Q: What is the target, and where does the binder sit?

A: It is a double zinc ribbon domain-containing protein from Tumebacillus. The helical minibinder lies across its N-terminal region and a later helix. All structures and binding outcomes here are computed; none is measured.

Q: These are the sequences.

Target: MLNLLFPRPLHCLLCRQNFTHTTEEAVCALCLAQVQASAPPLCRSCGKHSPGRSVCYDCRRREESFFLKACSYGPYHGRLRELILALKKDRRTEVLPILTGYLADVWAGQLADRDIALLVPVPISEEKRRERGFNQAGLLARELGRAVRVDVCEALKWLGKRRAQIARDRQQRLEGMEGELGLTEFSMEVAGKVVCLLDDVYTTGATANACAKKLHEAGARAVYVLTVAR

Starting binder: SDEDAKELLDFAAELYKAVKMQREKYESLSKYAGFPGYAALKYMEAMKEYAKKVYEFAKEKGFSKETVDALKKYVDEMEKQ

Computed backbone of the complex, before any changes:
Amino acid sequence: MLNLLFPRPLHCLLCRQNFTHTTEEAVCALCLAQVQASAPPLCRSCGKHSPGRSVCYDCRRREESFFLKACSYGPYHGRLRELILALKKDRRTEVLPILTGYLADVWAGQLADRDIALLVPVPISEEKRRERGFNQAGLLARELGRAVRVDVCEALKWLGKRRAQIARDRQQRLEGMEGELGLTEFSMEVAGKVVCLLDDVYTTGATANACAKKLHEAGARAVYVLTVAR
Amino acid sequence: SDEDAKELLDFAAELYKAVKMQREKYESLSKYAGFPGYAALKYMEAMKEYAKKVYEFAKEKGFSKETVDALKKYVDEMEKQ
Repeated sequence: MLNLLFPRPLHCLLCRQNFTHTTEEAVCALCLAQVQASAPPLCRSCGKHSPGRSVCYDCRRREESFFLKACSYGPYHGRLRELILALKKDRRTEVLPILTGYLADVWAGQLADRDIALLVPVPISEEKRRERGFNQAGLLARELGRAVRVDVCEALKWLGKRRAQIARDRQQRLEGMEGELGLTEFSMEVAGKVVCLLDDVYTTGATANACAKKLHEAGARAVYVLTVAR
Repeated sequence: SDEDAKELLDFAAELYKAVKMQREKYESLSKYAGFPGYAALKYMEAMKEYAKKVYEFAKEKGFSKETVDALKKYVDEMEKQ
């Protein structure tokens, strides 16, 4: 009966139950409602739930931070995790409008007044690039950039660990772990600008911090971090 | 049929539950997290619209007064959110 009103019967990507499509997305209304958002109070540095501390323990321990703030919509579990995995693992681009809406919400509340001129996606690893060639952070950055009218700059790339440099000494090899990230020919756009690094998940902040360090080497004035989940 | 009426009512009930959950999320985000809650508001308004479409469809298709009145009640309760 509902198929007469909503003629696209679908299986929900998350709960896999039959439902009448309520939106253009392939996720039912109840699963969308179950997506958890960030639980205040939040760490001012990384956006982690941080009761009793304005800056969480992990951020206090960080020896050096190259970004000013990391912001996320919600925790990396439950329905939010399932949405991210649907994009990342199953290439279900139908979830892009959903995830972009969450990013835009964080942007409006946390980043819109920071004079950000560029979105910079975290690059896909060389292994992931060979495997699929699909960068979910790039897709999210393009969708968000359209929604908030900010240009996207693919300023970063992975140089890959398999570039062993036989002539380098051991210390240069260890420094190569930092040099696994490189700058693209587009990185000149970053100079003198406030930029926002974009990714799907913030875990420890190690990747975000390494990327932010590279953007500062390219002349970024300040770096913010935005992810869907943490 | 009774199965068709149950399908419409079950869908409206699901939408109502989802609207309440999105409203709660919106309140938490907008008041305490520093997010405006636009995603929650968007889905809440969409679900209200769908409930209204289900109600109008049931009227147009000549479902029982009991069914139409129950759907109307869902629509009205959602609008209070």

Mutations are in the binder, and each mutant is built on the incumbent, the best design so far. Take valine in place of Leu15, phenylalanine in place of Lys17, tryptophan in place of Ala33 and alanine in place of Gly37. The originals touch target Ala29 (faintly), Leu30, Pro40 and Asp105, respectively. Is the mutant preferred?

A: No, the incumbent is predicted to bind far better. The mutant has no reliable placement; added bulk may crowd the loop between the binder's helices.

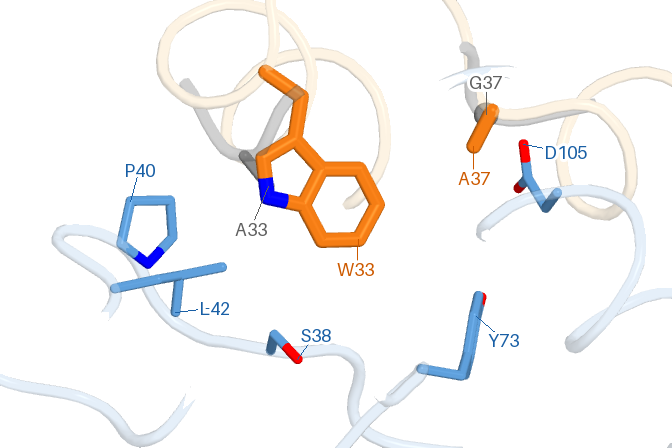
Tryptophan 33 and alanine 37 overlaid on the incumbent's pose near target Pro40 and Asp105, with old side chains gray, new ones orange and target residues blue. Here and below, any dashes link polar atoms that lie close in one sampled model; the text counts only contacts that most of the models share.

Q: Try valine in place of Glu7, tryptophan in place of Lys17 and asparagine in place of Gly34. Glu7 hydrogen-bonds to the target's N-terminal backbone, Lys17 touches target Leu30, and Gly34's backbone bonds to target Gln110. Does affinity drop?

A: Yes, predicted affinity falls. Asn34 keeps its bond, but Val7 cannot make glutamate's and Trp17 finds no steady partner, probably loosening the first helix.

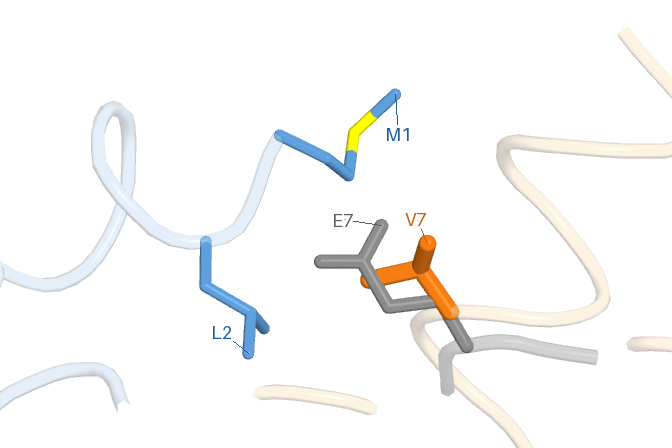
Valine in place of Glu7, beside target Met1 and Leu2.

Q: Consider valine in place of Asp4 and Phe63, both against target Met1, arginine in place of Lys17, and leucine in place of Lys53, which touches target Leu5 and Phe6. Stronger or weaker?

A: Far weaker, by prediction. No dependable complex emerges, so contacts cannot explain why.

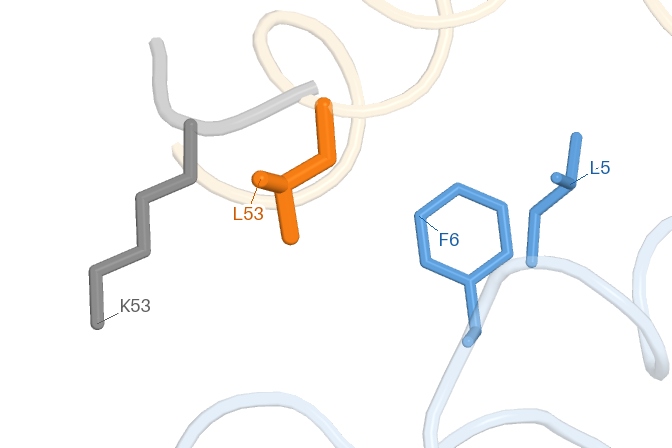
Leucine in place of Lys53, near target Leu5 and Phe6.

Q: Next come phenylalanine in place of Leu8, glutamine in place of Glu14, arginine in place of Leu15 and leucine in place of Pro36. The originals meet target Leu2, Leu30, Ala29 (faintly) and Asp105, respectively. Stronger binder, weaker or unchanged?

A: A much weaker predicted binder, with an uncertain position. Losing proline's rigidity may unsettle the loop.

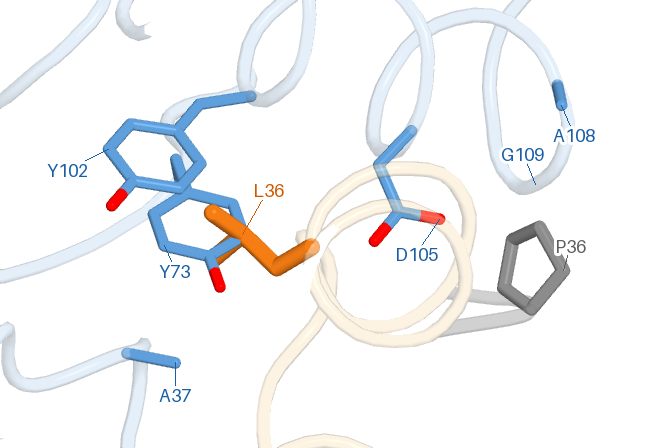
Leucine in place of Pro36, overlaid on the incumbent's pose near target Asp105 and Ala108.

Q: Take methionine in place of Leu8 and histidine in place of Phe11, both contacting target Leu2, with arginine in place of Ala39 and leucine in place of Tyr43, contacting target Tyr102 and Leu32. Is this preferred?

A: No, the model strongly favors the incumbent. Arg39 gains a salt bridge to target Glu25, but His11 loses phenylalanine's contact with target Phe6. Poorer hydrophobic packing may outweigh the new charge pair.

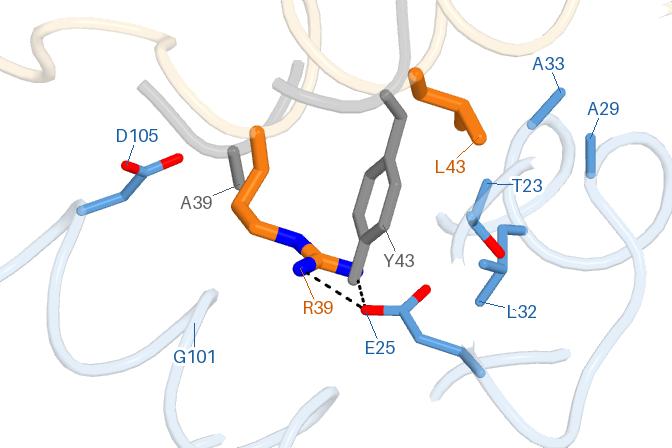
Arginine 39 and leucine 43 near target Glu25, Leu32 and Asp105.

Q: Now glutamine in place of Gly34 and Tyr50, and lysine in place of Phe63. These touch target Gln110, Phe6 and Met1, respectively. Does affinity fall?

A: No, predicted affinity holds about steady. Those contacts survive, and Gln50 bonds to target His21's backbone, perhaps offsetting a bond Glu7 loses. The incumbent stays.

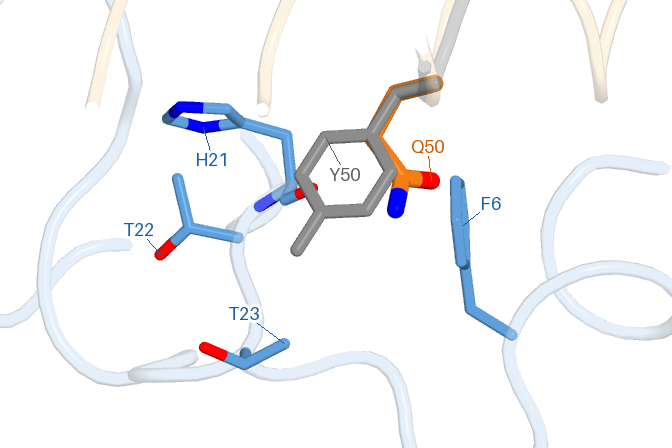
Glutamine in place of Tyr50, near target Phe6 and His21.

Q: What about asparagine in place of Phe11, threonine in place of Lys17 and glutamine in place of Met21? They cover target Leu2 and Phe6, Leu30, and Ala33 and Gln34, respectively. Does binding strengthen or weaken?

A: It is predicted to weaken greatly, leaving no trustworthy pose. Shorter or more polar side chains probably strip away the first helix's greasy face.

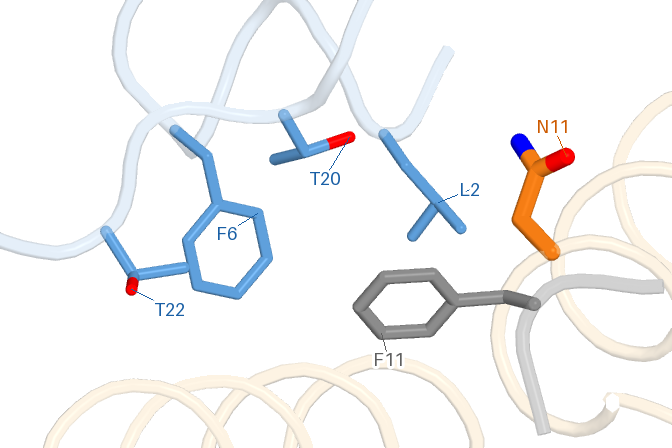
Asparagine in place of Phe11, near target Leu2 and Phe6.

Q: Put leucine in place of Ala18, Tyr43 and Lys53, which touch target Ala29, Leu32 and Phe6, respectively, and glutamine in place of Lys42, which has no steady partner. Stronger, weaker or unchanged?

A: Much weaker in the model, which cannot place it reliably. Position 18 may lack room for leucine.

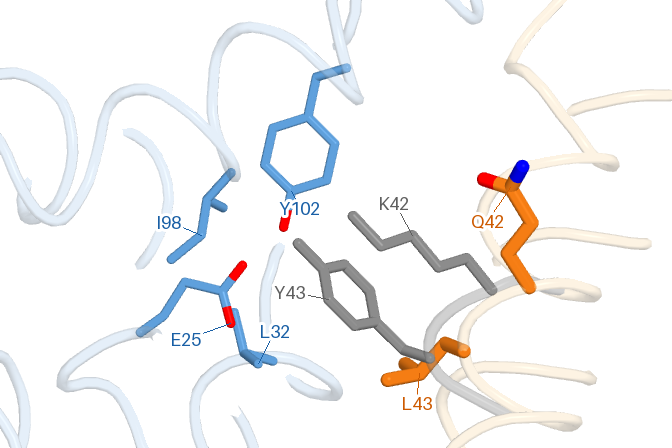
Leucine 43 and glutamine 42 overlaid on the incumbent's pose near target Leu32 and Tyr102.

Q: Try arginine in place of Tyr43, tyrosine in place of Met47 and asparagine in place of Gln81. The first two touch target Leu32 and Ala29; Gln81 has no lasting contact. Is this preferred?

A: No, the incumbent is expected to bind better. Arg43 pairs with target Glu25, but binder Gln22, Lys25 and Leu29 lose contacts, suggesting a shifted first helix.

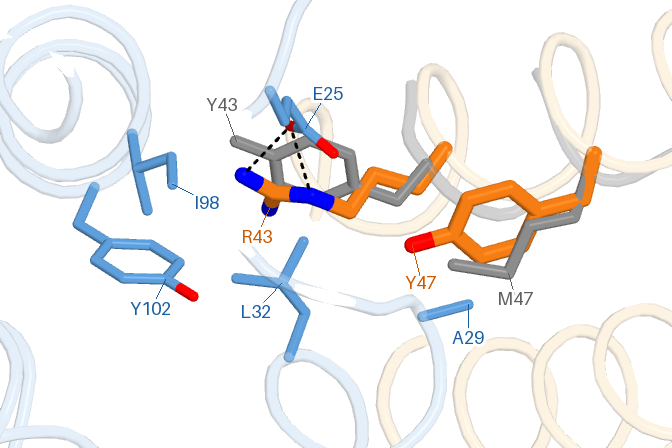
Arginine 43 and tyrosine 47 near target Glu25, Ala29 and Leu32.

Q: Consider tyrosine in place of Asp4 and valine in place of Glu7, both at target Met1, histidine in place of Tyr50, at target Phe6, and isoleucine in place of Lys25, which bonds to the backbone of target Leu32, Ala33 and Val35. Does affinity decrease?

A: Yes, predicted affinity drops sharply and the pose is unresolved. Valine and isoleucine cannot supply the side-chain hydrogen bonds that likely anchor this helix.

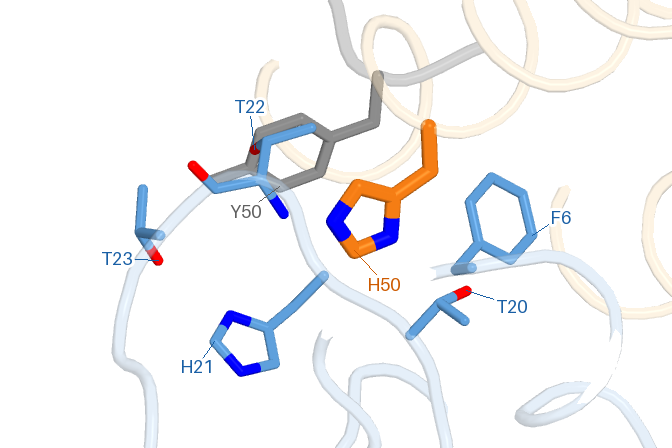
Histidine in place of Tyr50, near target Phe6 and His21.

Q: Take alanine in place of Val19, tyrosine in place of Ser28 and threonine in place of Ala39. Val19 has no steady partner, Ser28 grazes target Pro40, and Ala39 touches target Tyr102 and bonds through its backbone to target Asp105. Stronger or weaker?

A: Predicted to be stronger, so all three carry forward. Tyr28 rests against target Pro40, while Thr39's hydroxyl adds hydrogen bonds to target Asp105 and the Gly101 backbone. Both plausibly help, though neither is isolated.

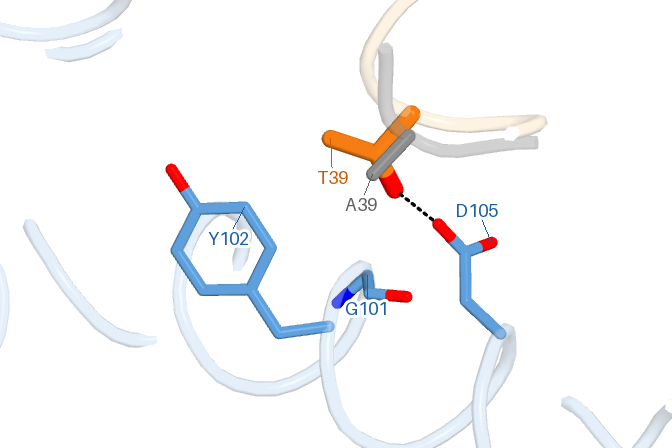
Threonine in place of Ala39, beside target Gly101, Tyr102 and Asp105.

Q: Now leucine in place of Glu14, isoleucine in place of Ala18 and Lys25, and threonine in place of Gly34. The originals meet target Leu30, Ala29, the backbone around Ala33, and Gln110 (faintly), respectively. Stronger, weaker or unchanged?

A: A far weaker predicted binder, without a credible pose. Crowding at 18 and lost bonds at 25 are again possible causes.

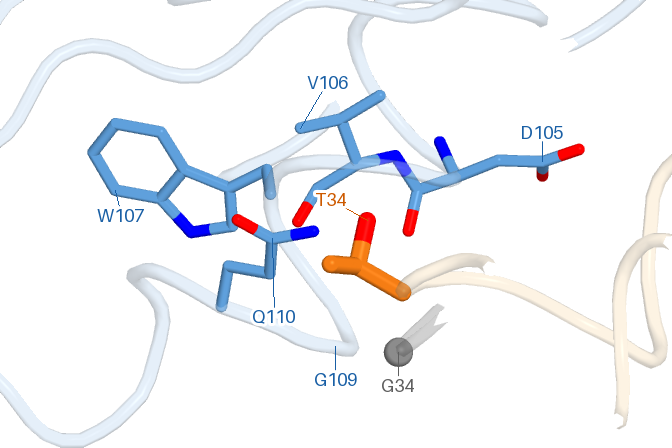
Threonine in place of Gly34, overlaid on the incumbent's pose near target Gly109 and Gln110.

Q: Try phenylalanine in place of Leu29, glutamate in place of Pro36 and glutamine in place of Lys53. They touch target Ala37 and Tyr73, Ala108, and Phe6, respectively. Is this preferred?

A: No, predictions favor the incumbent. Glu36 adds a backbone bond to target Asp105, but Phe29 loses target Tyr73 and Gln53 only brushes target Phe6, so packing probably suffers.

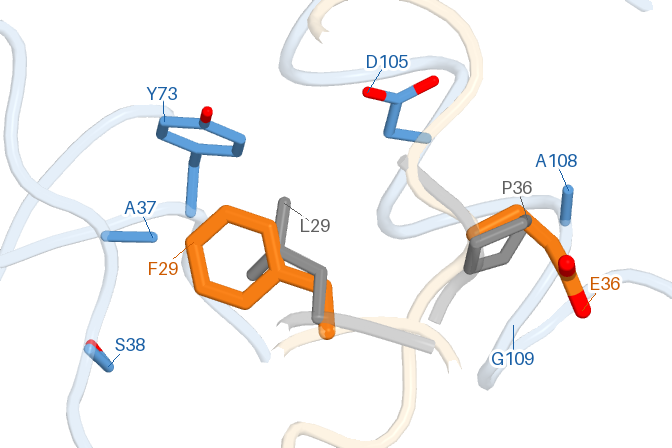
Phenylalanine 29 and glutamate 36 near target Ala37, Tyr73 and Asp105.

Q: Take lysine in place of Glu14, glutamate in place of Ala33 and Tyr50, and alanine in place of Met47. Glu14 touches target Leu30, Ala33 grazes target Pro40, Met47 meets target Ala29, and Tyr50 touches target Phe6 and bonds to the target's His21 and Thr22 backbone. Does affinity decline?

A: No, predicted affinity rises, and this becomes the incumbent. Lys14 hydrogen-bonds to target Gln17 and Glu50 to target Thr20, while Glu33 and Ala47 make little contact. Long polar side chains may suit that target loop, though credit cannot be assigned.

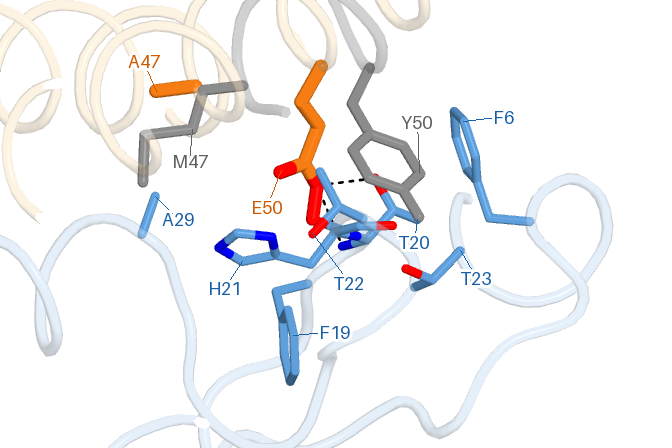
Glutamate 50 and alanine 47 near target Thr20, His21 and Ala29.

Q: Consider isoleucine in place of Glu7 and Met21, which touch target Leu2 and Ala33–Gln34, and tryptophan in place of Thr39, which bonds to target Asp105. Stronger or weaker?

A: Predicted to be far weaker. Ile7 loses steady contact, Ile21 loses target Gln34, and Trp39 keeps packing but no longer bonds to target Asp105. Reach and hydrogen bonding seem to matter more than bulk.

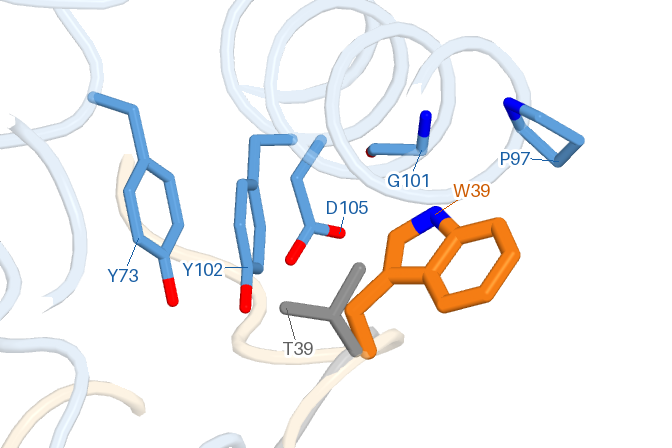
Tryptophan in place of Thr39, near target Gly101, Tyr102 and Asp105.

Q: Try lysine in place of Leu29, leucine in place of Phe35 and tryptophan in place of Tyr38. They touch target Ala37, Pro40 and Leu42, and Asp105 and Ala108, respectively. Stronger, weaker or unchanged?

A: Weaker, by prediction. Lys29 and Trp38 keep those partners, but Leu35 shifts to target Gly109 and Gln110, perhaps leaving a hydrophobic patch uncovered.

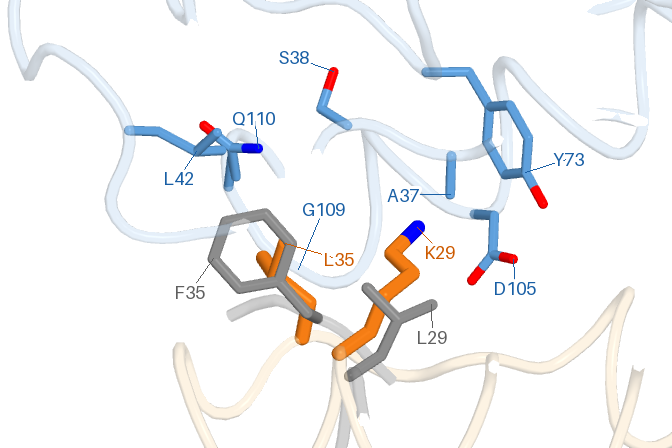
Leucine 35 and lysine 29 near target Ala37, Leu42 and Gln110.

Q: Which design is best overall?

A: The one carrying Lys14, Ala19, Tyr28, Glu33, Thr39, Ala47 and Glu50. It is predicted to bind far better than the start, with a confidently modelled interface.

Final binder: SDEDAKELLDFAAKLYKAAKMQREKYEYLSKYEGFPGYTALKYMEAAKEEAKKVYEFAKEKGFSKETVDALKKYVDEMEKQ

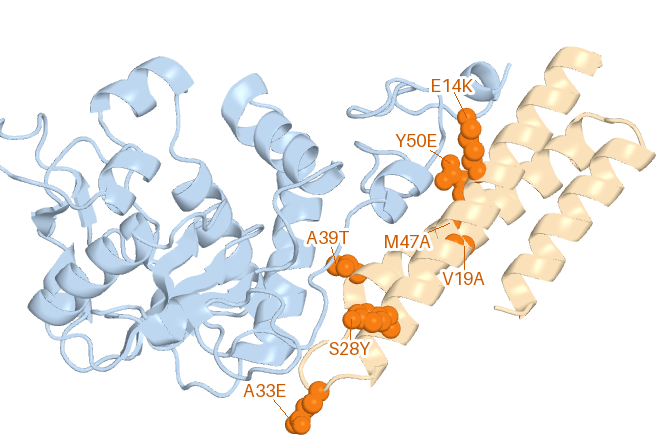
The final complex, with the target pale blue, the binder pale orange and mutated side chains as orange spheres.

Q: What does this target want from a binder?

A: Mutations came in groups, so single-position lessons are inferences. The predictions favor hydrophobic cover: binder Phe11 on target Leu2, Met21 on target Ala33, Tyr28 and Phe35 on target Pro40, and Tyr43 on target Leu32 and Tyr102. They also favor hydrogen bonds from binder Lys25 to the target backbone, a small hydroxyl-bearing residue at 39 to target Asp105, and long polar side chains at 14 and 50 to target Gln17 and Thr20.

They disfavor bulk at binder positions 18 and 39, branched hydrophobics at 7 and 25, replacing Lys17, Pro36 or Lys53, and trading packing for a salt bridge to target Glu25.